# Substitutions in a minibinder against a fungal helix-and-strand site

A tyrosine projects from a helix of the target, a ribosomal protein/NADH dehydrogenase domain-containing protein from Basidiomycota. Beside it lie strands that mix nonpolar and charged side chains, and a 73-residue minibinder spans both regions. All structures and outcomes here are computed rather than measured, so every effect on binding is a prediction.

Target sequence: MSNFAKQIPKAVREIRLQFCQSSAASAGVRQFVQSSYPAVKASNPDLKFLIREASNVSPRAFVRFERGVESEAQLANLSDAEVGKVLSTLVNQQTGKL

Starting binder: GSIYGWFVLIQEKKSKNDYETKFIDVKSKEEALKIAREYRKKGKFAVVFPKDLGGFSNEEQERLAEEVEKELQ

The predicted pose of the binder on its target:
Amino acid sequence: MSNFAKQIPKAVREIRLQFCQSSAASAGVRQFVQSSYPAVKASNPDLKFLIREASNVSPRAFVRFERGVESEAQLANLSDAEVGKVLSTLVNQQTGKL
Amino acid sequence: GSIYGWFVLIQEKKSKNDYETKFIDVKSKEEALKIAREYRKKGKFAVVFPKDLGGFSNEEQERLAEEVEKELQ
Repeated sequence: MSNFAKQIPKAVREIRLQFCQSSAASAGVRQFVQSSYPAVKASNPDLKFLIREASNVSPRAFVRFERGVESEAQLANLSDAEVGKVLSTLVNQQTGKL
Repeated sequence: GSIYGWFVLIQEKKSKNDYETKFIDVKSKEEALKIAREYRKKGKFAVVFPKDLGGFSNEEQERLAEEVEKELQ
């Protein structure tokens, strides 16, 4: 279990991961979901953690914060560990934090 | 946009510190919900998501996912 699941700021309202189940570019995202999704939901029960699988999509992450602010990151060709690192960076890009 | 299938993400504990997470692909929402409810009745992790052809906006996808989770409640 990565520390990512326990360090998501409360200002984060939604994480959405987009990927294709079959593409090589999405392999790391699929592995991250398999290794981490249950732990993230268990540690953050009020977090909307949504998975979108769609044909031939480039893997991306979207994070929505309080007040509707969104940030996006590309996840193509990243390893499981690298996906976790990018997501950690993305969830800490809060705007309006005091 | 159109939905072409559904998947269920399930997790089973194999041993104390060993879990197996699987994607189960099905064609209908009803079958996906049935599988997820069966796992949840046993106290096991399960969630359901639609598979789409890329025509839904981010907001439409969020709404679909929320609707499905509400139906699992």

Initially, the binder's sheet covers target Val33, Tyr37, Pro38 and Ile51, while its second helix meets target Arg16, Lys48, Leu50 and Arg52. Each variant is built on and compared with the baseline, the best design so far.

## Q11N, N58H and Q61R

Binder Gln11, on the first strand, rests against target Pro38. On the second helix, Asn58 and Gln61 hydrogen-bond to target Arg16 and Arg52, respectively. Together, these substitutions likely disfavor complex formation strongly, and the starting design stays. No reliable pose emerges. Arg61 might be repelled by the target's arginines, but its effect cannot be separated from the others.

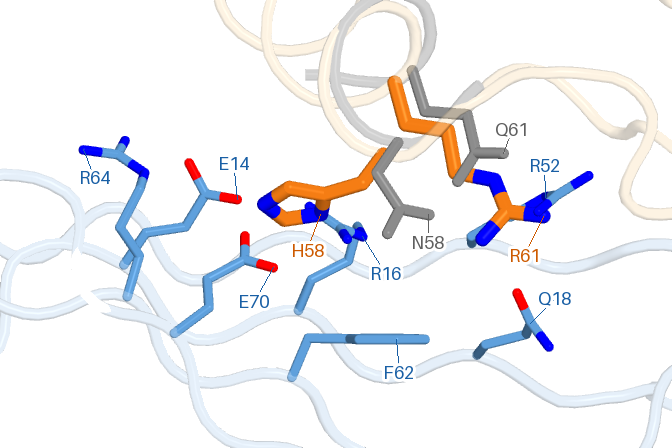
Q61R and N58H laid onto the earlier pose near target Arg16 and Arg52, with old side chains gray, new ones orange and target residues blue. Dashes in these pictures mark polar contacts in a single prediction; some don't hold up in repeat predictions, and the text doesn't count them.

## N58D

Binder Asn58 lies against target Arg16 and hydrogen-bonds to it. Grafting N58D onto the baseline leaves its predicted grip about unchanged, and the substitution is dropped. Asp58 forms a salt bridge with the same arginine, perhaps gaining too little over the hydrogen bond to offset the cost of stripping water from a charge.

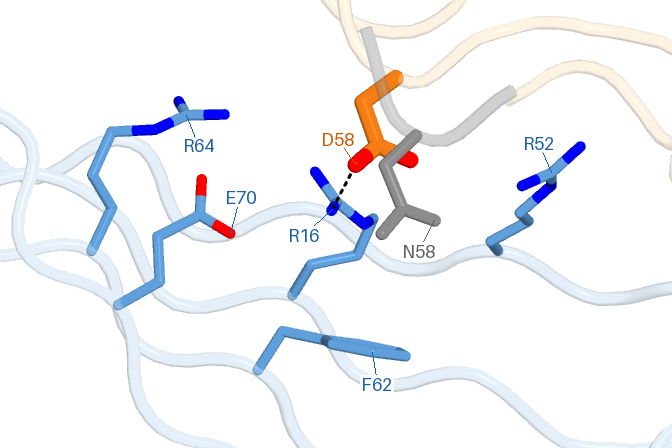
N58D beside target Arg16 and Arg52.

## Q61F

Binder Gln61 touches target Arg52 and forms a hydrogen bond with it. Against the baseline, Q61F is predicted to bind better, and it is carried forward. The ring spreads across target Leu50, Ile51 and Arg52, and covering this surface plausibly outweighs the lost polar contact. Elsewhere, binder Phe23 reaches target Gln21, while binder Tyr4 loses its hydrogen bond to target Glu53.

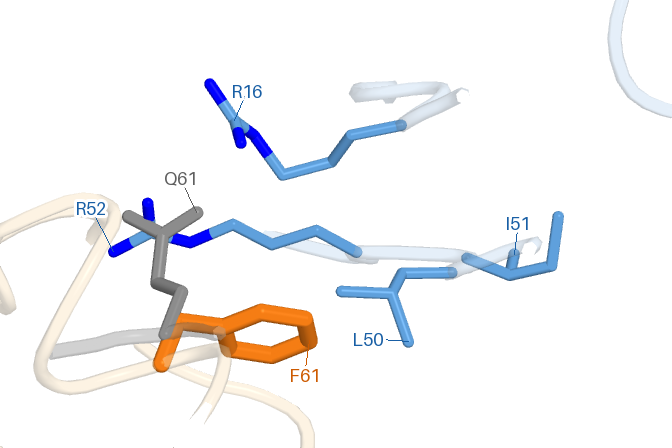
Q61F with target Leu50, Ile51 and Arg52.

## K51G

Binder Lys51, on the third strand, only grazes target Glu53. With K51G, the binder is expected to bind less avidly, so lysine stays. The variant has no dependable pose. Since little direct contact is at stake, the cost may come from glycine making the strand more flexible.

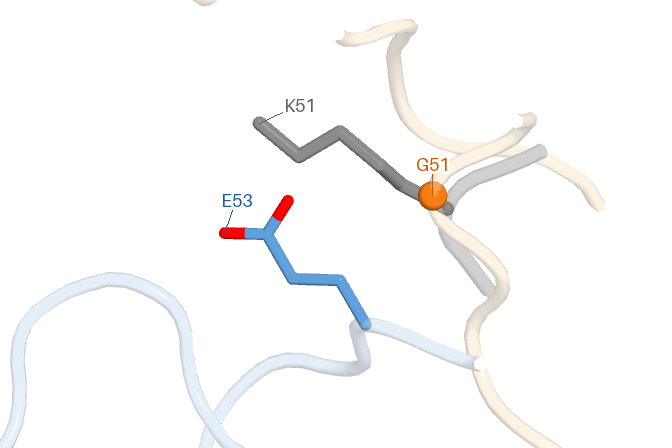
K51G near target Glu53.

## F61N

Binder Phe61 covers the target strand from Leu50 to Arg52. F61N likely disfavors complex formation and is not kept. Asn61 hydrogen-bonds to target Arg52 but gives up the ring's packing, and binder Phe56 loses a backbone hydrogen bond to that arginine. As with glutamine, an amide appears to be worth less here than an aromatic face.

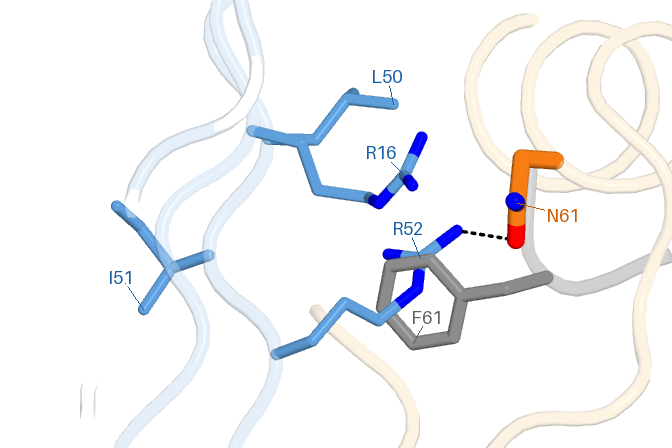
F61N with target Leu50, Ile51 and Arg52.

## F7W

On the first strand, binder Phe7 sits against target Ile51 and Glu53. Adding F7W loosens the baseline's modelled grip, so phenylalanine remains. Tryptophan keeps those partners and adds target Phe19 and Gln21. However, binder Leu9 leaves target Val33, and binder Phe61 leaves target Ile51. The larger ring may gain its contacts by disturbing the fit elsewhere.

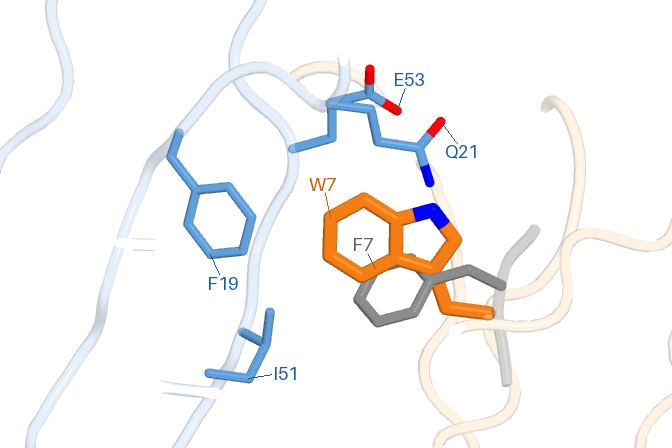
F7W among target Phe19, Gln21, Ile51 and Glu53.

## D52P

Binder Asp52, on the third strand, forms a salt bridge with target Arg52. Relative to the baseline, predicted binding for D52P is far worse, and aspartate is retained. The binder cannot be placed with confidence. Proline removes the charge and the backbone NH while constraining the strand, and any of these changes could contribute.

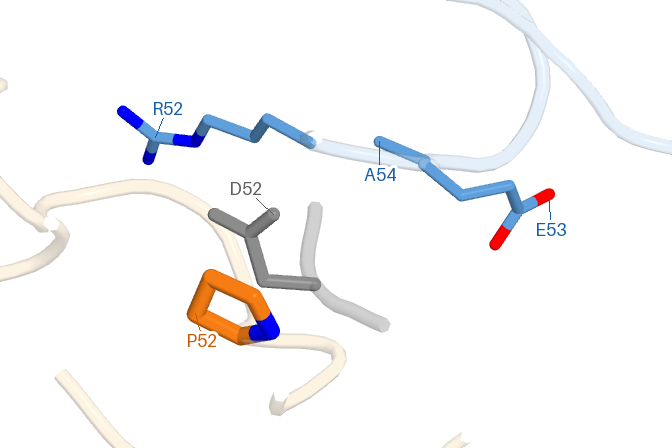
D52P beside target Arg52, Glu53 and Ala54.

## F61Y

This substitution adds a hydroxyl to binder Phe61, which lies over target Leu50, Ile51 and Arg52. With F61Y, the binder is predicted to bind much as before, and the baseline stands. Tyr61 stays against Arg52 and hydrogen-bonds to the Ile51 backbone, but loses the packing on Leu50 and Ile51. The exchange seems roughly even.

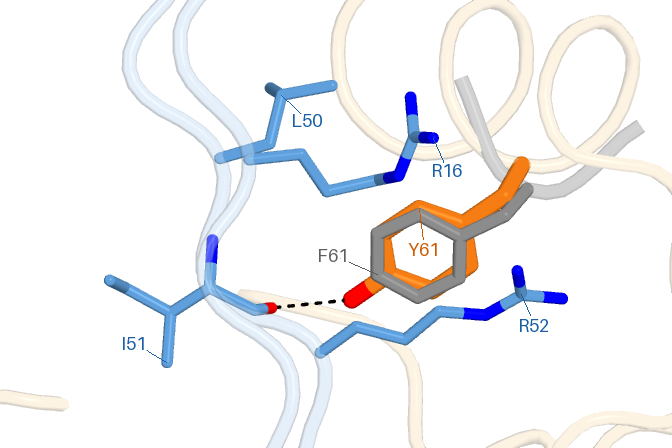
F61Y near target Leu50, Ile51 and Arg52.

## Y4D and F61L

Binder Tyr4, on the first strand, just brushes target Ser55, while binder Phe61 covers target Leu50 through Arg52. The pair likely disfavors complex formation by a wide margin and is discarded. No trustworthy pose is available. Leucine may replace the ring poorly, or aspartate may unsettle the binder's sheet, but this variant cannot distinguish the two.

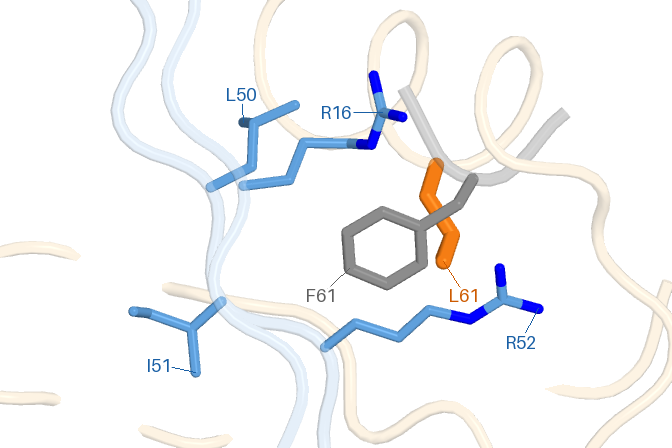
F61L with target Arg16, Leu50, Ile51 and Arg52.

## D25N and K51R

Binder Asp25, on the second strand, makes marginal contact with target Gln21, as binder Lys51 does with target Glu53. Grafting both substitutions onto the baseline improves its predicted grip, and both are kept. Asn25 hydrogen-bonds to Gln21 and Arg51 forms a salt bridge with Glu53, though binder Phe23 slips off target Val33. Turning glancing contacts into defined polar pairs probably helps, but neither substitution can be credited alone.

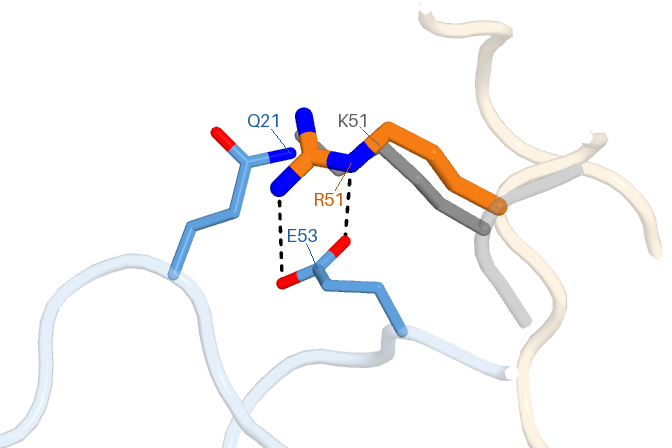
K51R with target Gln21 and Glu53.

## F49I

Binder Phe49, on the third strand, spans target Tyr37, Leu50 and Ile51. Computed binding for F49I is far worse than for the baseline, which is retained. Isoleucine holds only Ile51. Binder Phe7 also loses target Ile51, and binder Glu62 loses its salt bridge to target Arg64. The ring's reach from the target's helix to its strand apparently helps seat the wider interface.

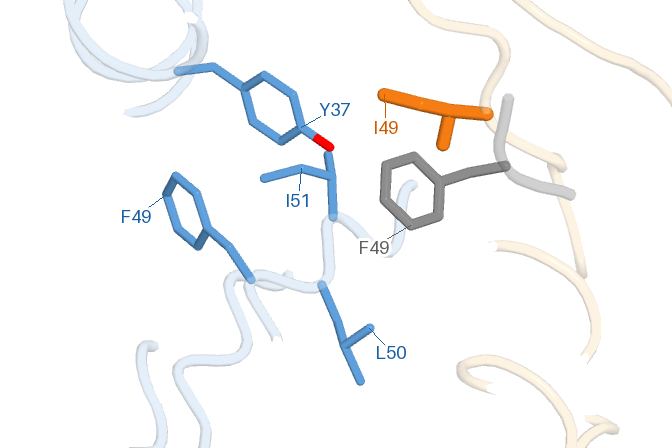
Binder F49I among the target's Tyr37, Phe49, Leu50 and Ile51.

## L9K

Binder Leu9, on the first strand, nestles against target Val33 and Tyr37. With L9K, the binder is expected to bind far less avidly, so leucine stays. No convincing pose results. A likely cause is the cost of placing a charged amine against a nonpolar patch.

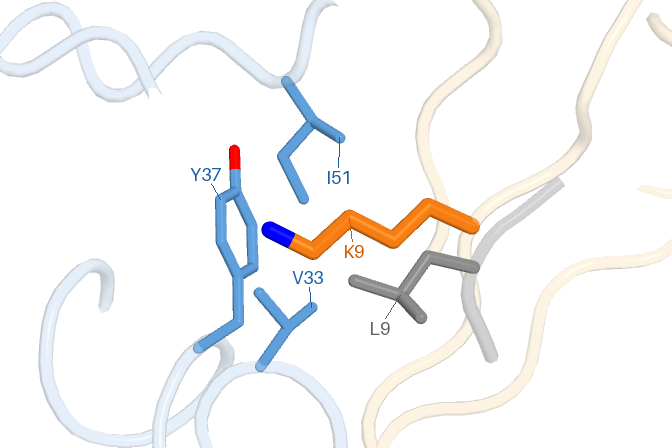
L9K laid onto the earlier pose, near target Val33, Tyr37 and Ile51.

## Q11F

Binder Gln11 meets the target helix at Pro38. Q11F likely favors complex formation and joins the baseline. The ring lies along target Val33, Gln34, Tyr37 and Pro38, while binder Leu9 gives up Val33 and Tyr37. Binder Tyr19 and Phe45 also gain contacts with target Pro38 and Lys41, respectively. Broader nonpolar coverage of the helix is the probable benefit.

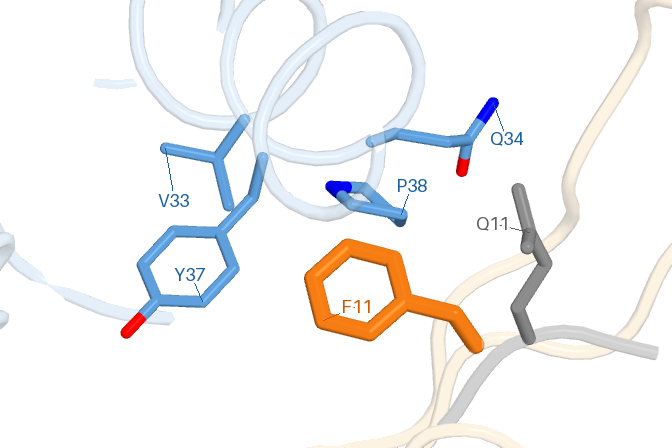
Q11F against target Val33, Gln34, Tyr37 and Pro38.

## F23W

On the second strand, binder Phe23 contacts target Phe19 and Gln21. Introducing F23W tightens the modelled grip, giving a new baseline. Trp23 keeps both partners and extends to target Glu53, while binder Glu66 loses its packing against target Lys48. Unlike binder position 7, this position seems to have room for the larger ring.

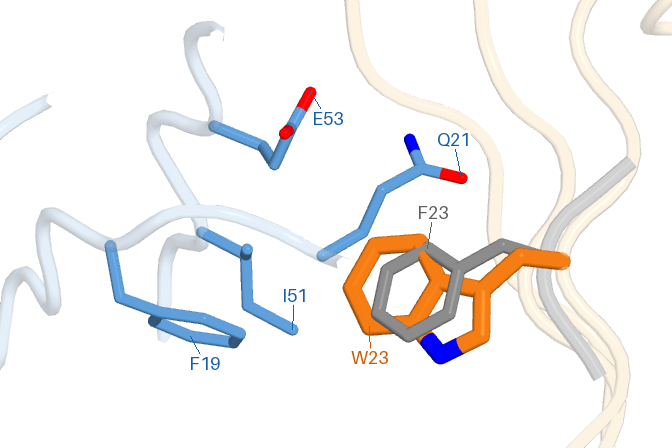
F23W with target Phe19, Gln21 and Glu53.

## F61Y alongside Phe11 and Trp23

In the current baseline, binder Phe61 still rests on target Leu50, Ile51 and Arg52. Against this reference, F61Y is predicted to be about equivalent, and phenylalanine stays. Tyrosine again keeps Arg52 and trades the other packing for a hydrogen bond to the Ile51 backbone. The repeat suggests that the intervening sheet substitutions have little bearing on this exchange.

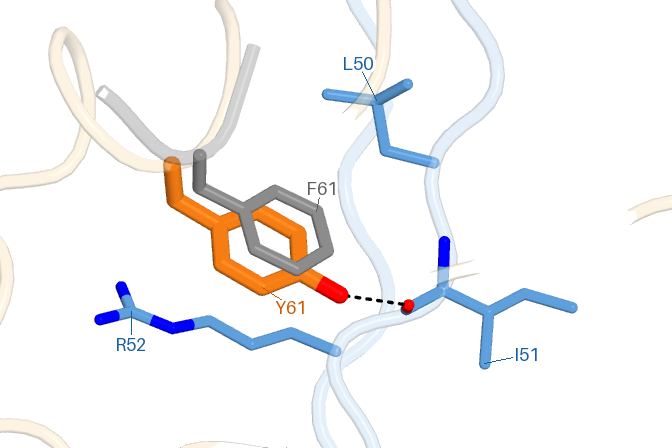
F61Y beside target Leu50, Ile51 and Arg52.

## T21M, F56M and E66D

Binder Thr21, on the second strand, touches and hydrogen-bonds to target Gln34. Binder Phe56, in a loop, has a backbone hydrogen bond to target Arg52, and binder Glu66, on the second helix, has no steady partner. With all three substitutions, the binder is predicted to bind more avidly, and the set is adopted.

Met21 exchanges hydrogen bonding for packing across target Val33 and Gln34. Met56 preserves the backbone bond, Asp66 forms a salt bridge with target Lys48, and binder Leu9 now reaches target Ile51. Added nonpolar contact and charge pairing could both help, but their shares are unresolved.

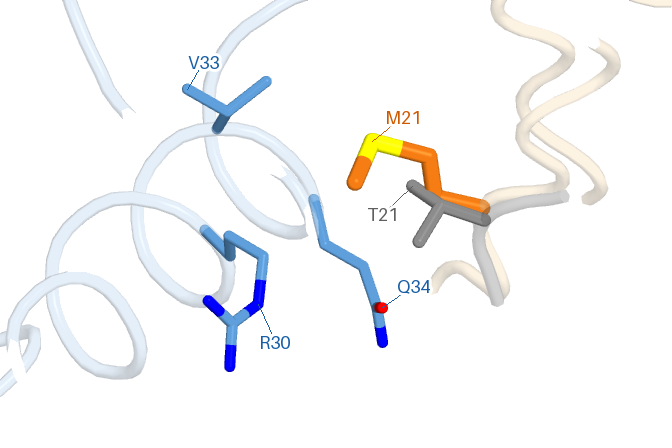
T21M near target Arg30, Val33 and Gln34.

## F11Y

Binder Phe11 covers target Val33, Gln34, Tyr37 and Pro38. F11Y likely disfavors complex formation severely and is rejected. Tyr11 hydrogen-bonds to the Val33 backbone instead of packing against that residue. Binder Leu9 loses target Ile51, binder Tyr19 loses its backbone hydrogen bond to target Gln34, and binder Phe61 loses target Arg16. Accommodating the hydroxyl may shift the binder at a cost the new bond cannot repay.

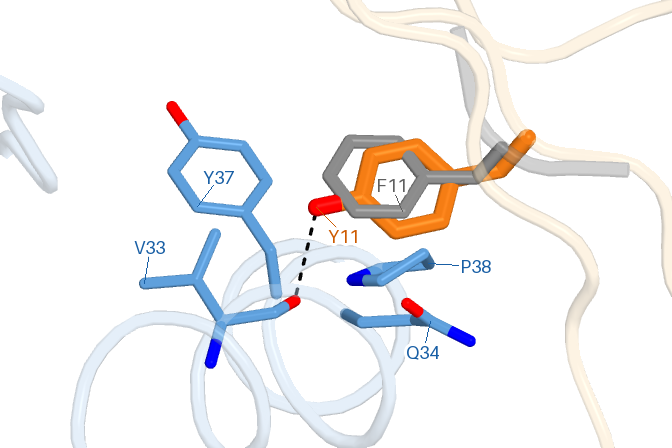
F11Y with target Val33, Gln34, Tyr37 and Pro38.

## The resulting design

The best design carries Q11F, T21M, F23W, D25N, K51R, F56M, Q61F and E66D. It is predicted to bind far better than the start, with a confidently modelled interface.

Final binder: GSIYGWFVLIFEKKSKNDYEMKWINVKSKEEALKIAREYRKKGKFAVVFPRDLGGMSNEEFERLADEVEKELQ

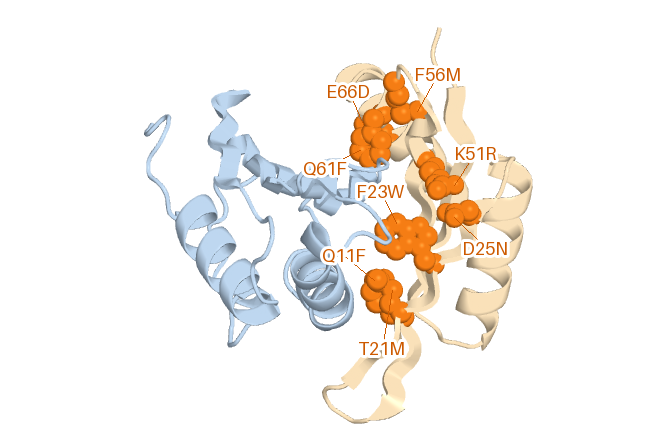
The whole final complex, with the target pale blue, the binder pale orange and side chains that differ from the start as orange spheres.

## What this target wants from a binder

The predictions favor an aromatic, largely nonpolar center. On the binder, Phe11 covers the target helix around Tyr37, and Phe49 links that tyrosine to target Leu50 and Ile51, with binder Phe7 and Leu9 nearby. Binder Trp23 spans target Phe19, Gln21 and Glu53. Binder position 61 prefers a ring against target Arg52, with phenylalanine and tyrosine faring alike.

Around this center, the favored design matches charges: binder Arg51 with target Glu53, binder Asp52 with target Arg52, binder Glu62 with target Arg16, Lys48 and Arg64, and binder Asp66 with target Lys48. The binder's Met21, Asn25, Arg51, Met56 and Asp66 have support only as parts of combined substitutions.

In the binder, the predictions argue against lysine at 9, tyrosine at 11, tryptophan at 7, isoleucine at 49, an amide at 61, and strand-disrupting glycine at 51 or proline at 52. They favor a larger ring or a new hydrogen bond mainly where the surrounding packing survives.